A nanobody against a Xanthomonadaceae antitoxin domain

The starting design was a 123-residue nanobody seated against a largely helical surface of its target, an antitoxin Xre/MbcA/ParS-like toxin-binding domain-containing protein from Xanthomonadaceae.

Target sequence: MTPQALERRVLALAAGIVADPEKIDAWYRSDPIAVLGGRTAQTLVAAGAGHEVVGFLLDVLRLERTS

Starting nanobody: QVQLQESGGGLVQAGGSLRLSCAASGQISRILYLGWFRQAPGKEREFVALISTVRGTRYYADSVQGRFTISRDNAETTVYLQMNSLKPEDTAVYYCAALEIPRGGLSPSYIYWGQGTQVTVSS

Computed backbone of the complex, before any changes:
């Protein structure tokens, strides 16, 4: 999967959790993900590790739906 | 309100092993991660190991990868940290942590902390 395709999937999954596109964009570019080495989603996707971001988001989505 | 109760700390010689336990109770439905942070004297509290409550994915700090193993008992909300090949650099107060994620959020916004348990590794 290309980095662009992973980026689109990451942003689509985040949109299932957060309603505000500006907050999604800020998170994508700027928020460290502690369990993924403190790197941002953008950095991880660019480094070929976008599937780790997808896994993280799937956990958050599952928690959102079951709680 | 989440309550965390740690046990298992102590004094051990370098190369030795310890097992920490943490029982989590209370309103845990929004807790995404359970695990451990540590704080050495004069240093900031740092991530050690976390386990996802959803899929059980395990995450480790680089400094402990291959030496420490996090696990949990699915019948109870107890997490364990098996610490092998201990080094003097592992000396710290170890805090159980529960990371709560807010509804509609992408990052844990609040961390519940245990009281901490001292681990001392002598050379």

Numbering runs sequentially along each chain, not by an antibody scheme. Every structure and effect here comes from a computed prediction of the interface, not from measurement.

All three CDRs met the target helix running from Gly55 to Glu64. The binder's Leu32, Ser52, Val54 and Arg55 gathered around target Asp59, while its Arg30, Arg103 and Gly104 made polar contacts around the helix's end. Binder Tyr33, Leu50 and Tyr59 covered the target loop at Val35, and binder Leu106 lay in a separate hydrophobic patch.

The first candidate combined L32A in CDR1 with I111D in CDR3. Leu32 had rested against target Asp59, while Ile111 had no lasting contact. Set against the starting design, its predicted binding was inferior. Ala32 only grazed target Leu63, and binder Arg30 lost its contacts with target Leu63 and Glu64. The shorter side chain probably left a gap, though I111D may have contributed.

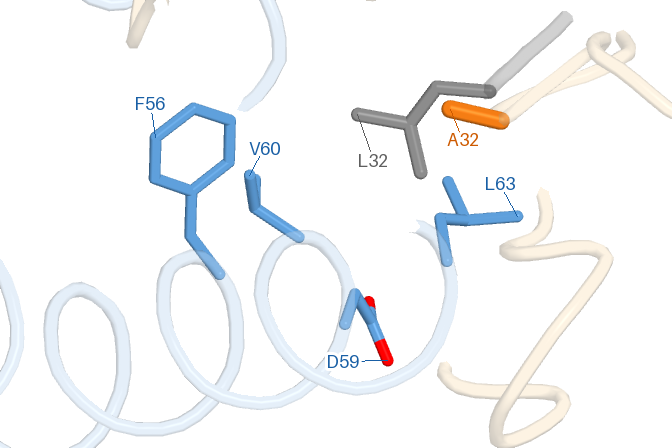
L32A, with the old side chain in gray, the new one in orange, and target Phe56, Asp59, Val60 and Leu63 in blue. Each close-up shows one of several predicted models, with close polar atoms joined by dashes; only those that persist from model to model count as bonds in the text.

R30Y replaced the CDR1 arginine that formed a salt bridge with target Glu64 and hydrogen bonds to Ser67 and the Leu63 backbone. The prediction made it a likely setback. Tyrosine merely leaned on Ser67, suggesting that a ring could not replace arginine's charge and multiple hydrogen-bond donors.

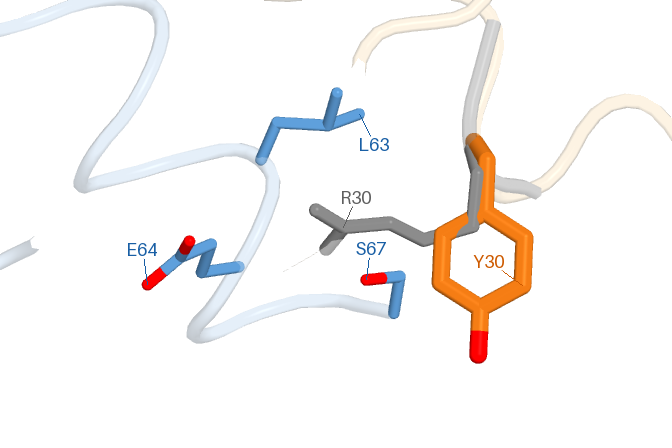
R30Y beside target Leu63, Glu64 and Ser67.

I31M altered a CDR1 residue that only brushed target Leu63. With it applied, modelled binding was reduced. Methionine was just as peripheral, and although binder Ile101 gained contact with target Phe56, binder Arg30 let go of target Leu63 and Glu64. The cost may have been indirect, through a shift in the loop.

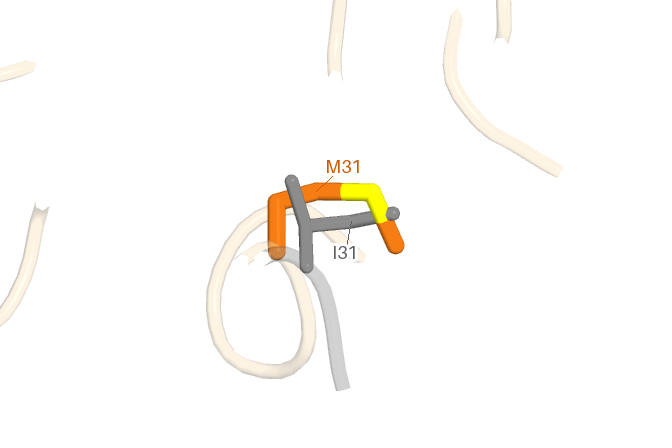
I31M, with no target residue near enough to draw.

S29Y and S52Y came together. Ser29 in CDR1 had skimmed target Leu63 and Ser67, and Ser52 in CDR2 had hydrogen-bonded to target Asp59. The pair yielded a far looser predicted binder. The complex could not be placed reliably, so there were no contacts to interpret. Crowding beside Asp59 is plausible, but neither tyrosine was tried alone.

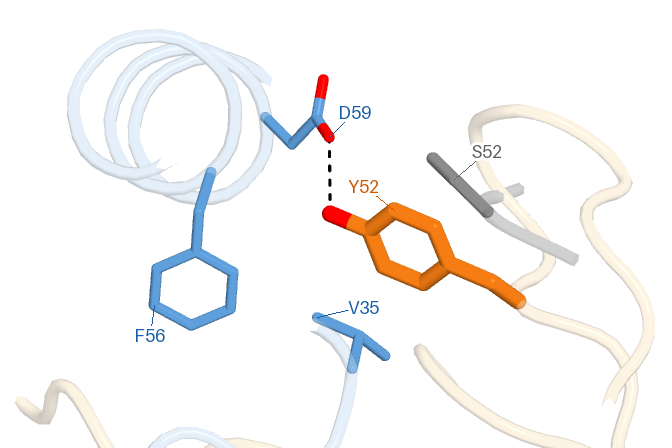
S52Y with target Val35, Phe56 and Asp59.

L32V and V54S shortened two residues lying against target Asp59, with Val54 of CDR2 also touching Arg62 and Leu63. Computed binding was flat, and the starting design remained the current lead. Val32 touched Leu63, while Ser54 kept Arg62 and Leu63 and bonded to the Asp59 backbone. Binder Tyr33 and Ser52 gained contacts with Asp59, perhaps offsetting hydrogen bonds to the target backbone lost by Arg30 and Arg103.

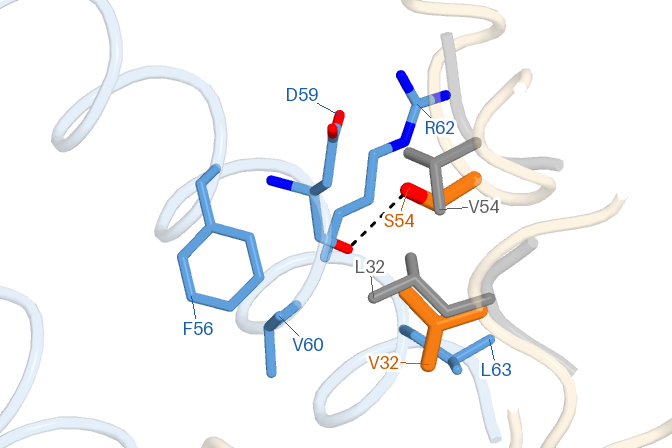
V54S and L32V along target Phe56, Asp59, Val60, Arg62 and Leu63.

I28L and Y33F both lay in CDR1, where Ile28 had no regular partner and Tyr33 sat against target Val35 and Phe56. Predicted binding improved, and this candidate became the current lead. Phe33 kept both partners, and Leu28 stayed out of contact. A ring without a hydroxyl may suit that nonpolar spot, but the contacts neither explain the gain nor assign it to one change.

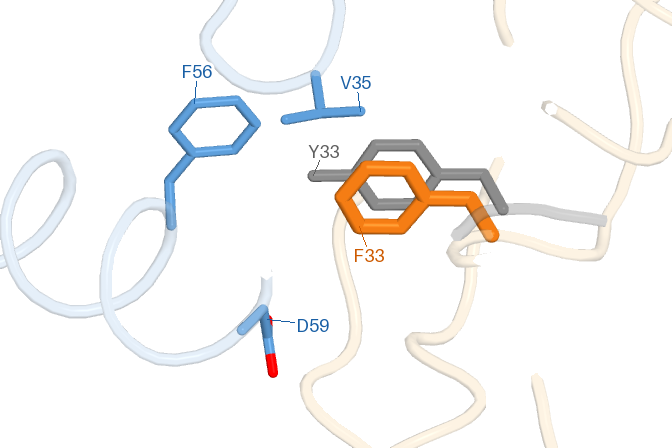
Y33F near target Val35, Phe56 and Asp59.

L32V was then paired with I101F in CDR3. In the current lead, Leu32 touched target Asp59 and Leu63, and Ile101 touched target Val60. The candidate's modelled binding proved indistinguishable from the lead's, and it was not kept. Val32 retained both neighbours and Phe101 added target Phe56, but binder Arg103 lost a hydrogen bond and a salt bridge to target Glu64. Added packing may have balanced lost polar contacts.

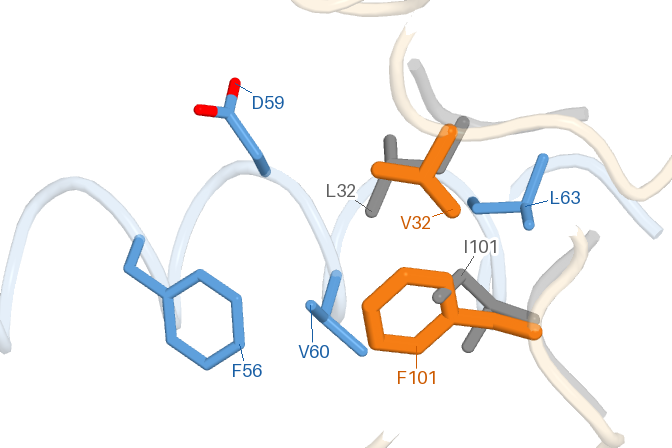
L32V and I101F with target Phe56, Asp59, Val60 and Leu63.

I31T and L32F changed adjacent residues, one at the fringe of target Leu63 and the other against Asp59 and Leu63. The pair was predicted to be a large setback. Thr31 had no steady partner, and although Phe32 added target Phe56 and Val60, binder Arg30 lost its salt bridge to Glu64. Either change could have unsettled CDR1, and touching more residues evidently did not guarantee a better fit.

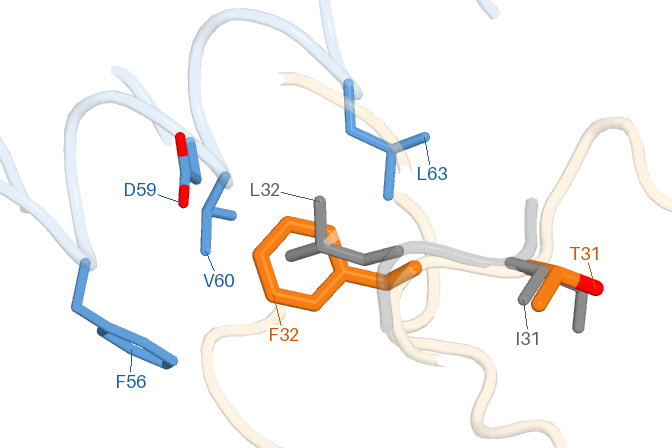
L32F and I31T with target Phe56, Asp59, Val60 and Leu63.

R103Q and L106F were both in CDR3. Arg103 had bonded to target Glu64 and Ser67, while Leu106 nestled among target Ala14, Ile17, Val18 and Trp27. With both applied, binding was expected to weaken. Gln103 scarcely reached Glu64, whereas Phe106 kept the patch and added target Leu57. The lost polar contacts are a likely cause, though the ring might also have fitted poorly.

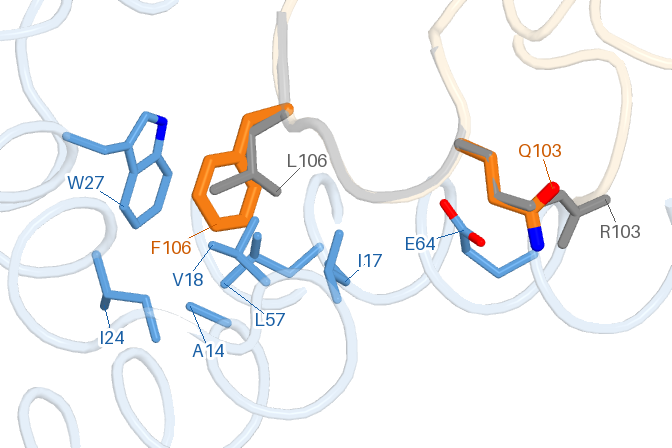
L106F and R103Q with target residues including Ala14, Ile17, Val18, Trp27, Leu57 and Glu64.

Y59L removed the CDR2 ring that covered target Val35 and Leu36. In the prediction, it yielded a looser binder. Leucine reached only Val35, so tyrosine's breadth was probably needed to span both loop residues.

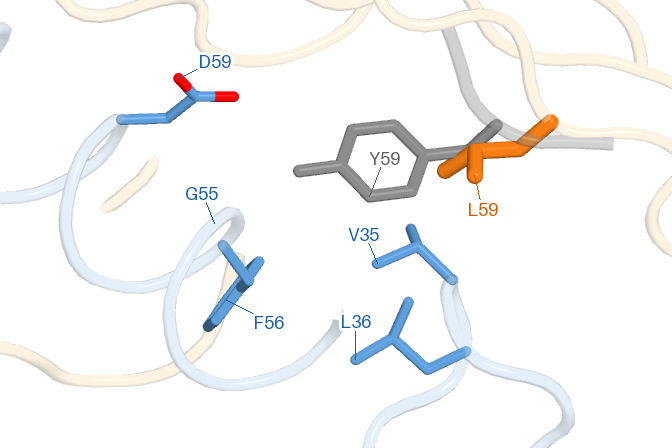
Y59L with target Val35, Leu36, Gly55, Phe56 and Asp59.

L32Y and T57Y replaced the leucine against target Asp59 and Leu63 and a CDR2 threonine that just reached Asp59. Computed binding was sharply down. Tyr32 met target Phe56, Val60 and Leu63 but left Asp59, while Tyr57 remained marginal. The parallel with Phe32 suggests that a ring is too bulky here, although both came with a second change.

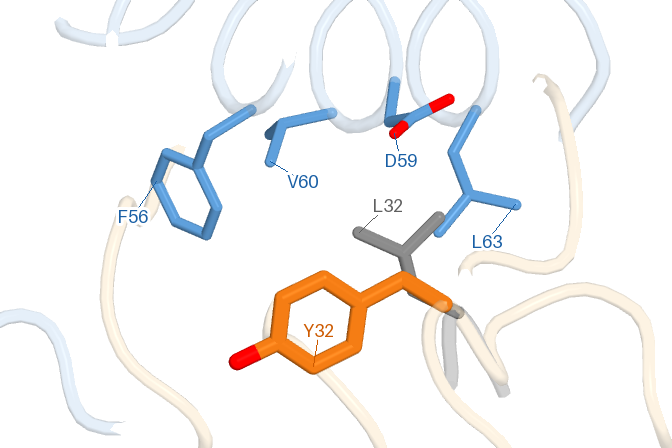
L32Y beside target Phe56, Asp59, Val60 and Leu63.

L32I altered that same helix contact, and L106E accompanied it in the patch around target Trp27. Predicted binding worsened greatly, and no dependable arrangement of the complex emerged. Burying a carboxylate among hydrophobic side chains is costly, making Glu106 the stronger suspect without clearing Ile32.

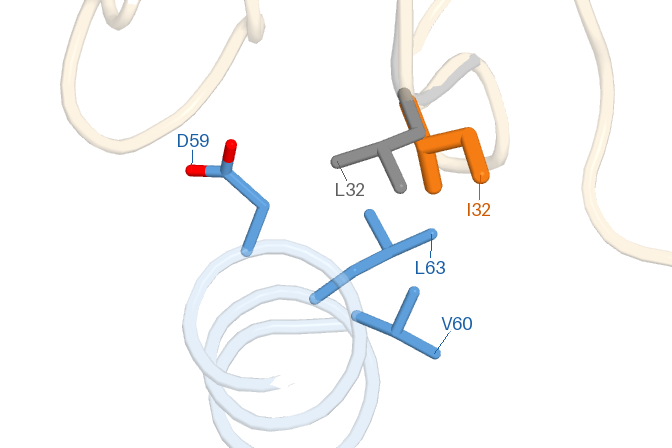
L32I laid onto the earlier design's pose, with target Asp59, Val60 and Leu63.

T57D and I111T involved two peripheral residues, Thr57 hardly meeting target Asp59 and Ile111 lacking a stable partner. Compared with the current lead, predicted binding was superior, and both changes were carried forward. Thr111 still made no steady contact, and Asp57 put a negative charge near Asp59, which would ordinarily be unfavorable. The contacts do not explain this gain.

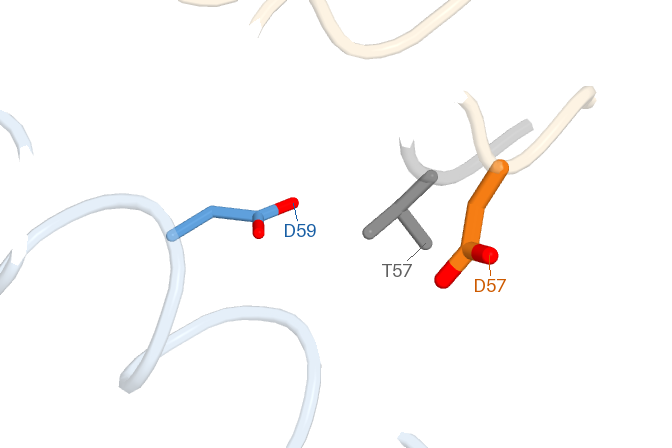
T57D next to target Asp59.

F33Y restored the hydroxyl on the ring against target Val35 and Phe56, while G104F replaced a CDR3 glycine whose backbone bonded to target Glu64. As modelled, this was likely a setback. Those contacts survived and Phe104 also lay against Glu64, but binder Leu32 lost a contact with target Phe56 present in the current lead. The hydroxyl, the loss of glycine's flexibility, or both could be responsible.

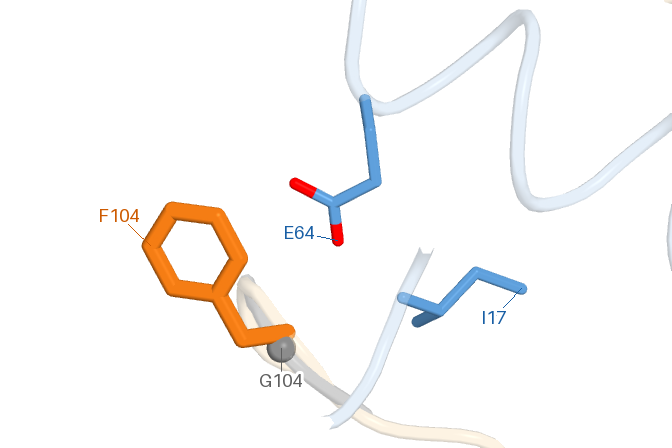
G104F with target Ile17 and Glu64.

V54I enlarged the valine lying among target Asp59, Arg62 and Leu63. With this change, computed binding was reduced. Isoleucine had the same partners, so the contacts offer no explanation, though space may be limited there.

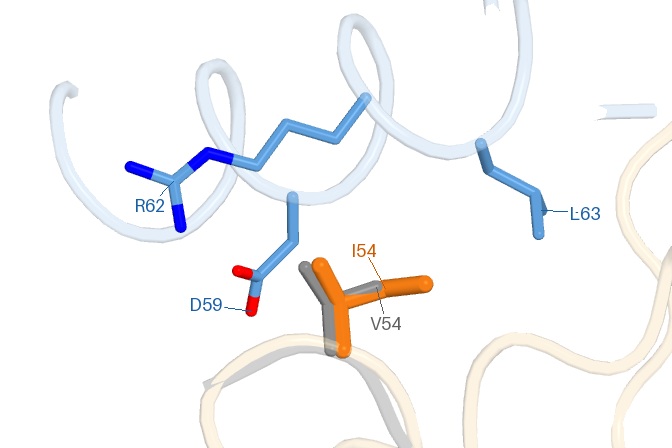
V54I among target Asp59, Arg62 and Leu63.

R30Y returned alongside V54N, replacing the arginine bonded to target Leu63, Glu64 and Ser67 and the valine against Asp59, Arg62 and Leu63. Together they gave a looser predicted binder. Tyr30 made no lasting contact, Asn54 kept only Arg62, and packing shifted elsewhere, with binder Leu32 trading target Phe56 for Val60. Both changes plausibly loosened the hold on the helix.

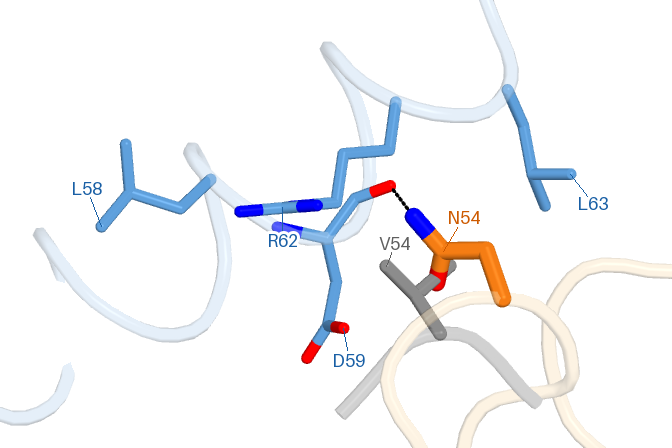
V54N with target Leu58, Asp59, Arg62 and Leu63.

L32A was tried alone, on a leucine that by then spanned target Phe56, Asp59 and Leu63. Modelled binding was far down. Alanine only brushed Leu63, and binder Val54 left Asp59, while new contacts from binder Arg55 and Ile101 did not compensate. This isolated the leucine's importance, most likely as a space filler against the helix.

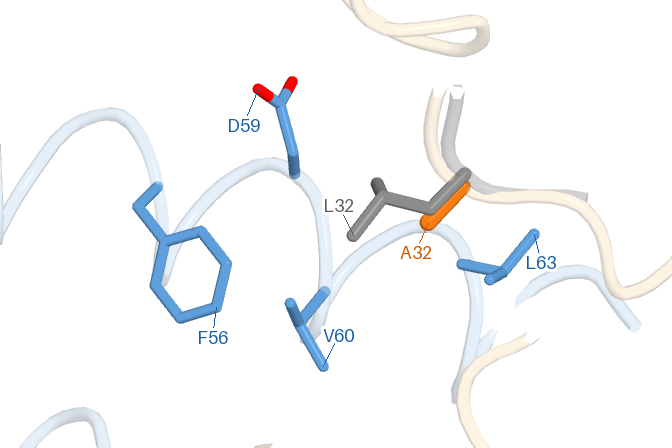
L32A facing target Phe56, Asp59, Val60 and Leu63.

S52A removed the CDR2 hydroxyl that bonded to target Asp59. Predicted binding improved, making this candidate the current lead. Ala52 hardly touched Asp59, but binder Leu32 now reached target Val60. The hydrogen bond may not have repaid the cost of stripping water from the serine, and alanine may have allowed closer seating.

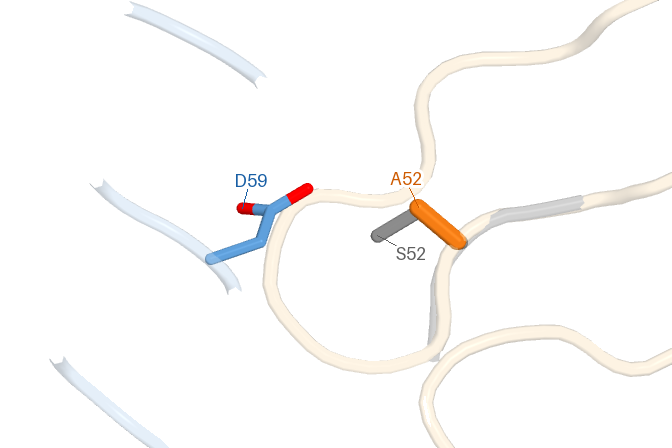
S52A beside target Asp59.

A52S reverted the alanine at the edge of target Asp59, and P102A replaced a CDR3 proline with no persistent target contact. Against the current lead, computed binding was far inferior. Ser52 regained its hydrogen bond and Ala102 stayed out of contact, while binder Leu32 lost target Val60 and binder Arg30 stopped packing against target Leu63. The drop seemed larger than reversal alone would explain, hinting that proline braced CDR3.

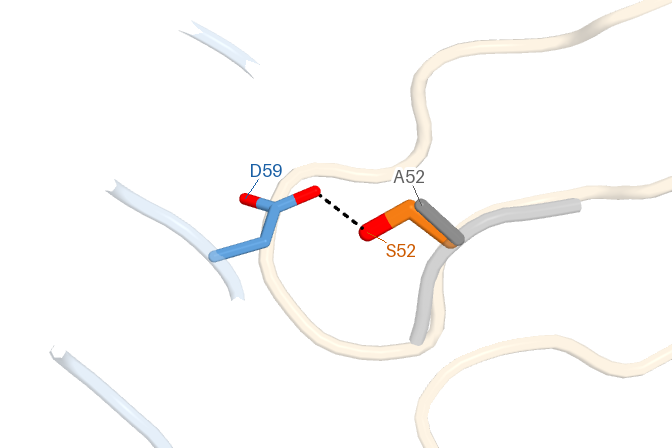
A52S beside target Asp59.

The best design overall was therefore the S52A candidate, which also carried I28L, Y33F, T57D and I111T. Its interface was modelled with confidence, and its predicted binding was far better than the starting design's.

Final nanobody: QVQLQESGGGLVQAGGSLRLSCAASGQLSRILFLGWFRQAPGKEREFVALIATVRGDRYYADSVQGRFTISRDNAETTVYLQMNSLKPEDTAVYYCAALEIPRGGLSPSYTYWGQGTQVTVSS

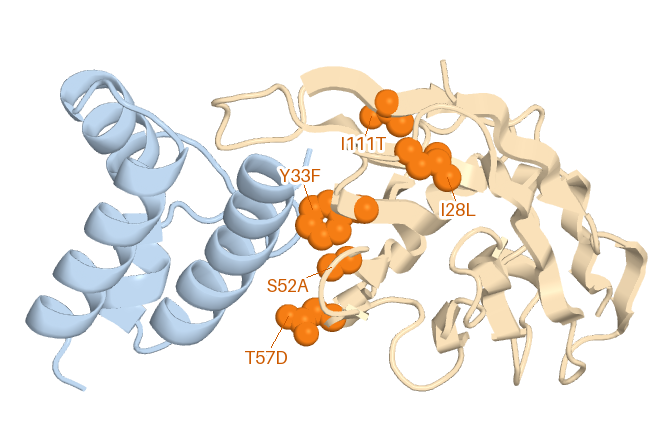
The whole final complex, with the target in pale blue, the binder in pale orange, and side chains that differ from the start as orange spheres.

For this target, the predictions favor moderately sized aliphatic side chains along the helix from Phe56 to Leu63, particularly the binder's Leu32 and Val54, with Ile101 alongside and a small alanine at 52. They favor rings at binder positions 33 and 59 over the target's Val35 loop, and a hydrophobic residue such as Leu106 in the patch around target Trp27. The polar anchors to retain are binder Arg30, Arg103 and the Gly104 backbone near target Glu64 and Ser67. Binder Arg55 also paired with target Asp59, though it was never varied.

The predictions argue directly against alanine at binder position 32, tyrosine at 30, methionine at 31, isoleucine at 54 and leucine at 59. Less certainly, because the changes came in pairs, they discourage rings at 32 or 52, a negative charge at 106, and replacing Pro102, Arg103 or Gly104. Overall, they seem to reward a snug fit with those anchors intact more than they reward extra contacts.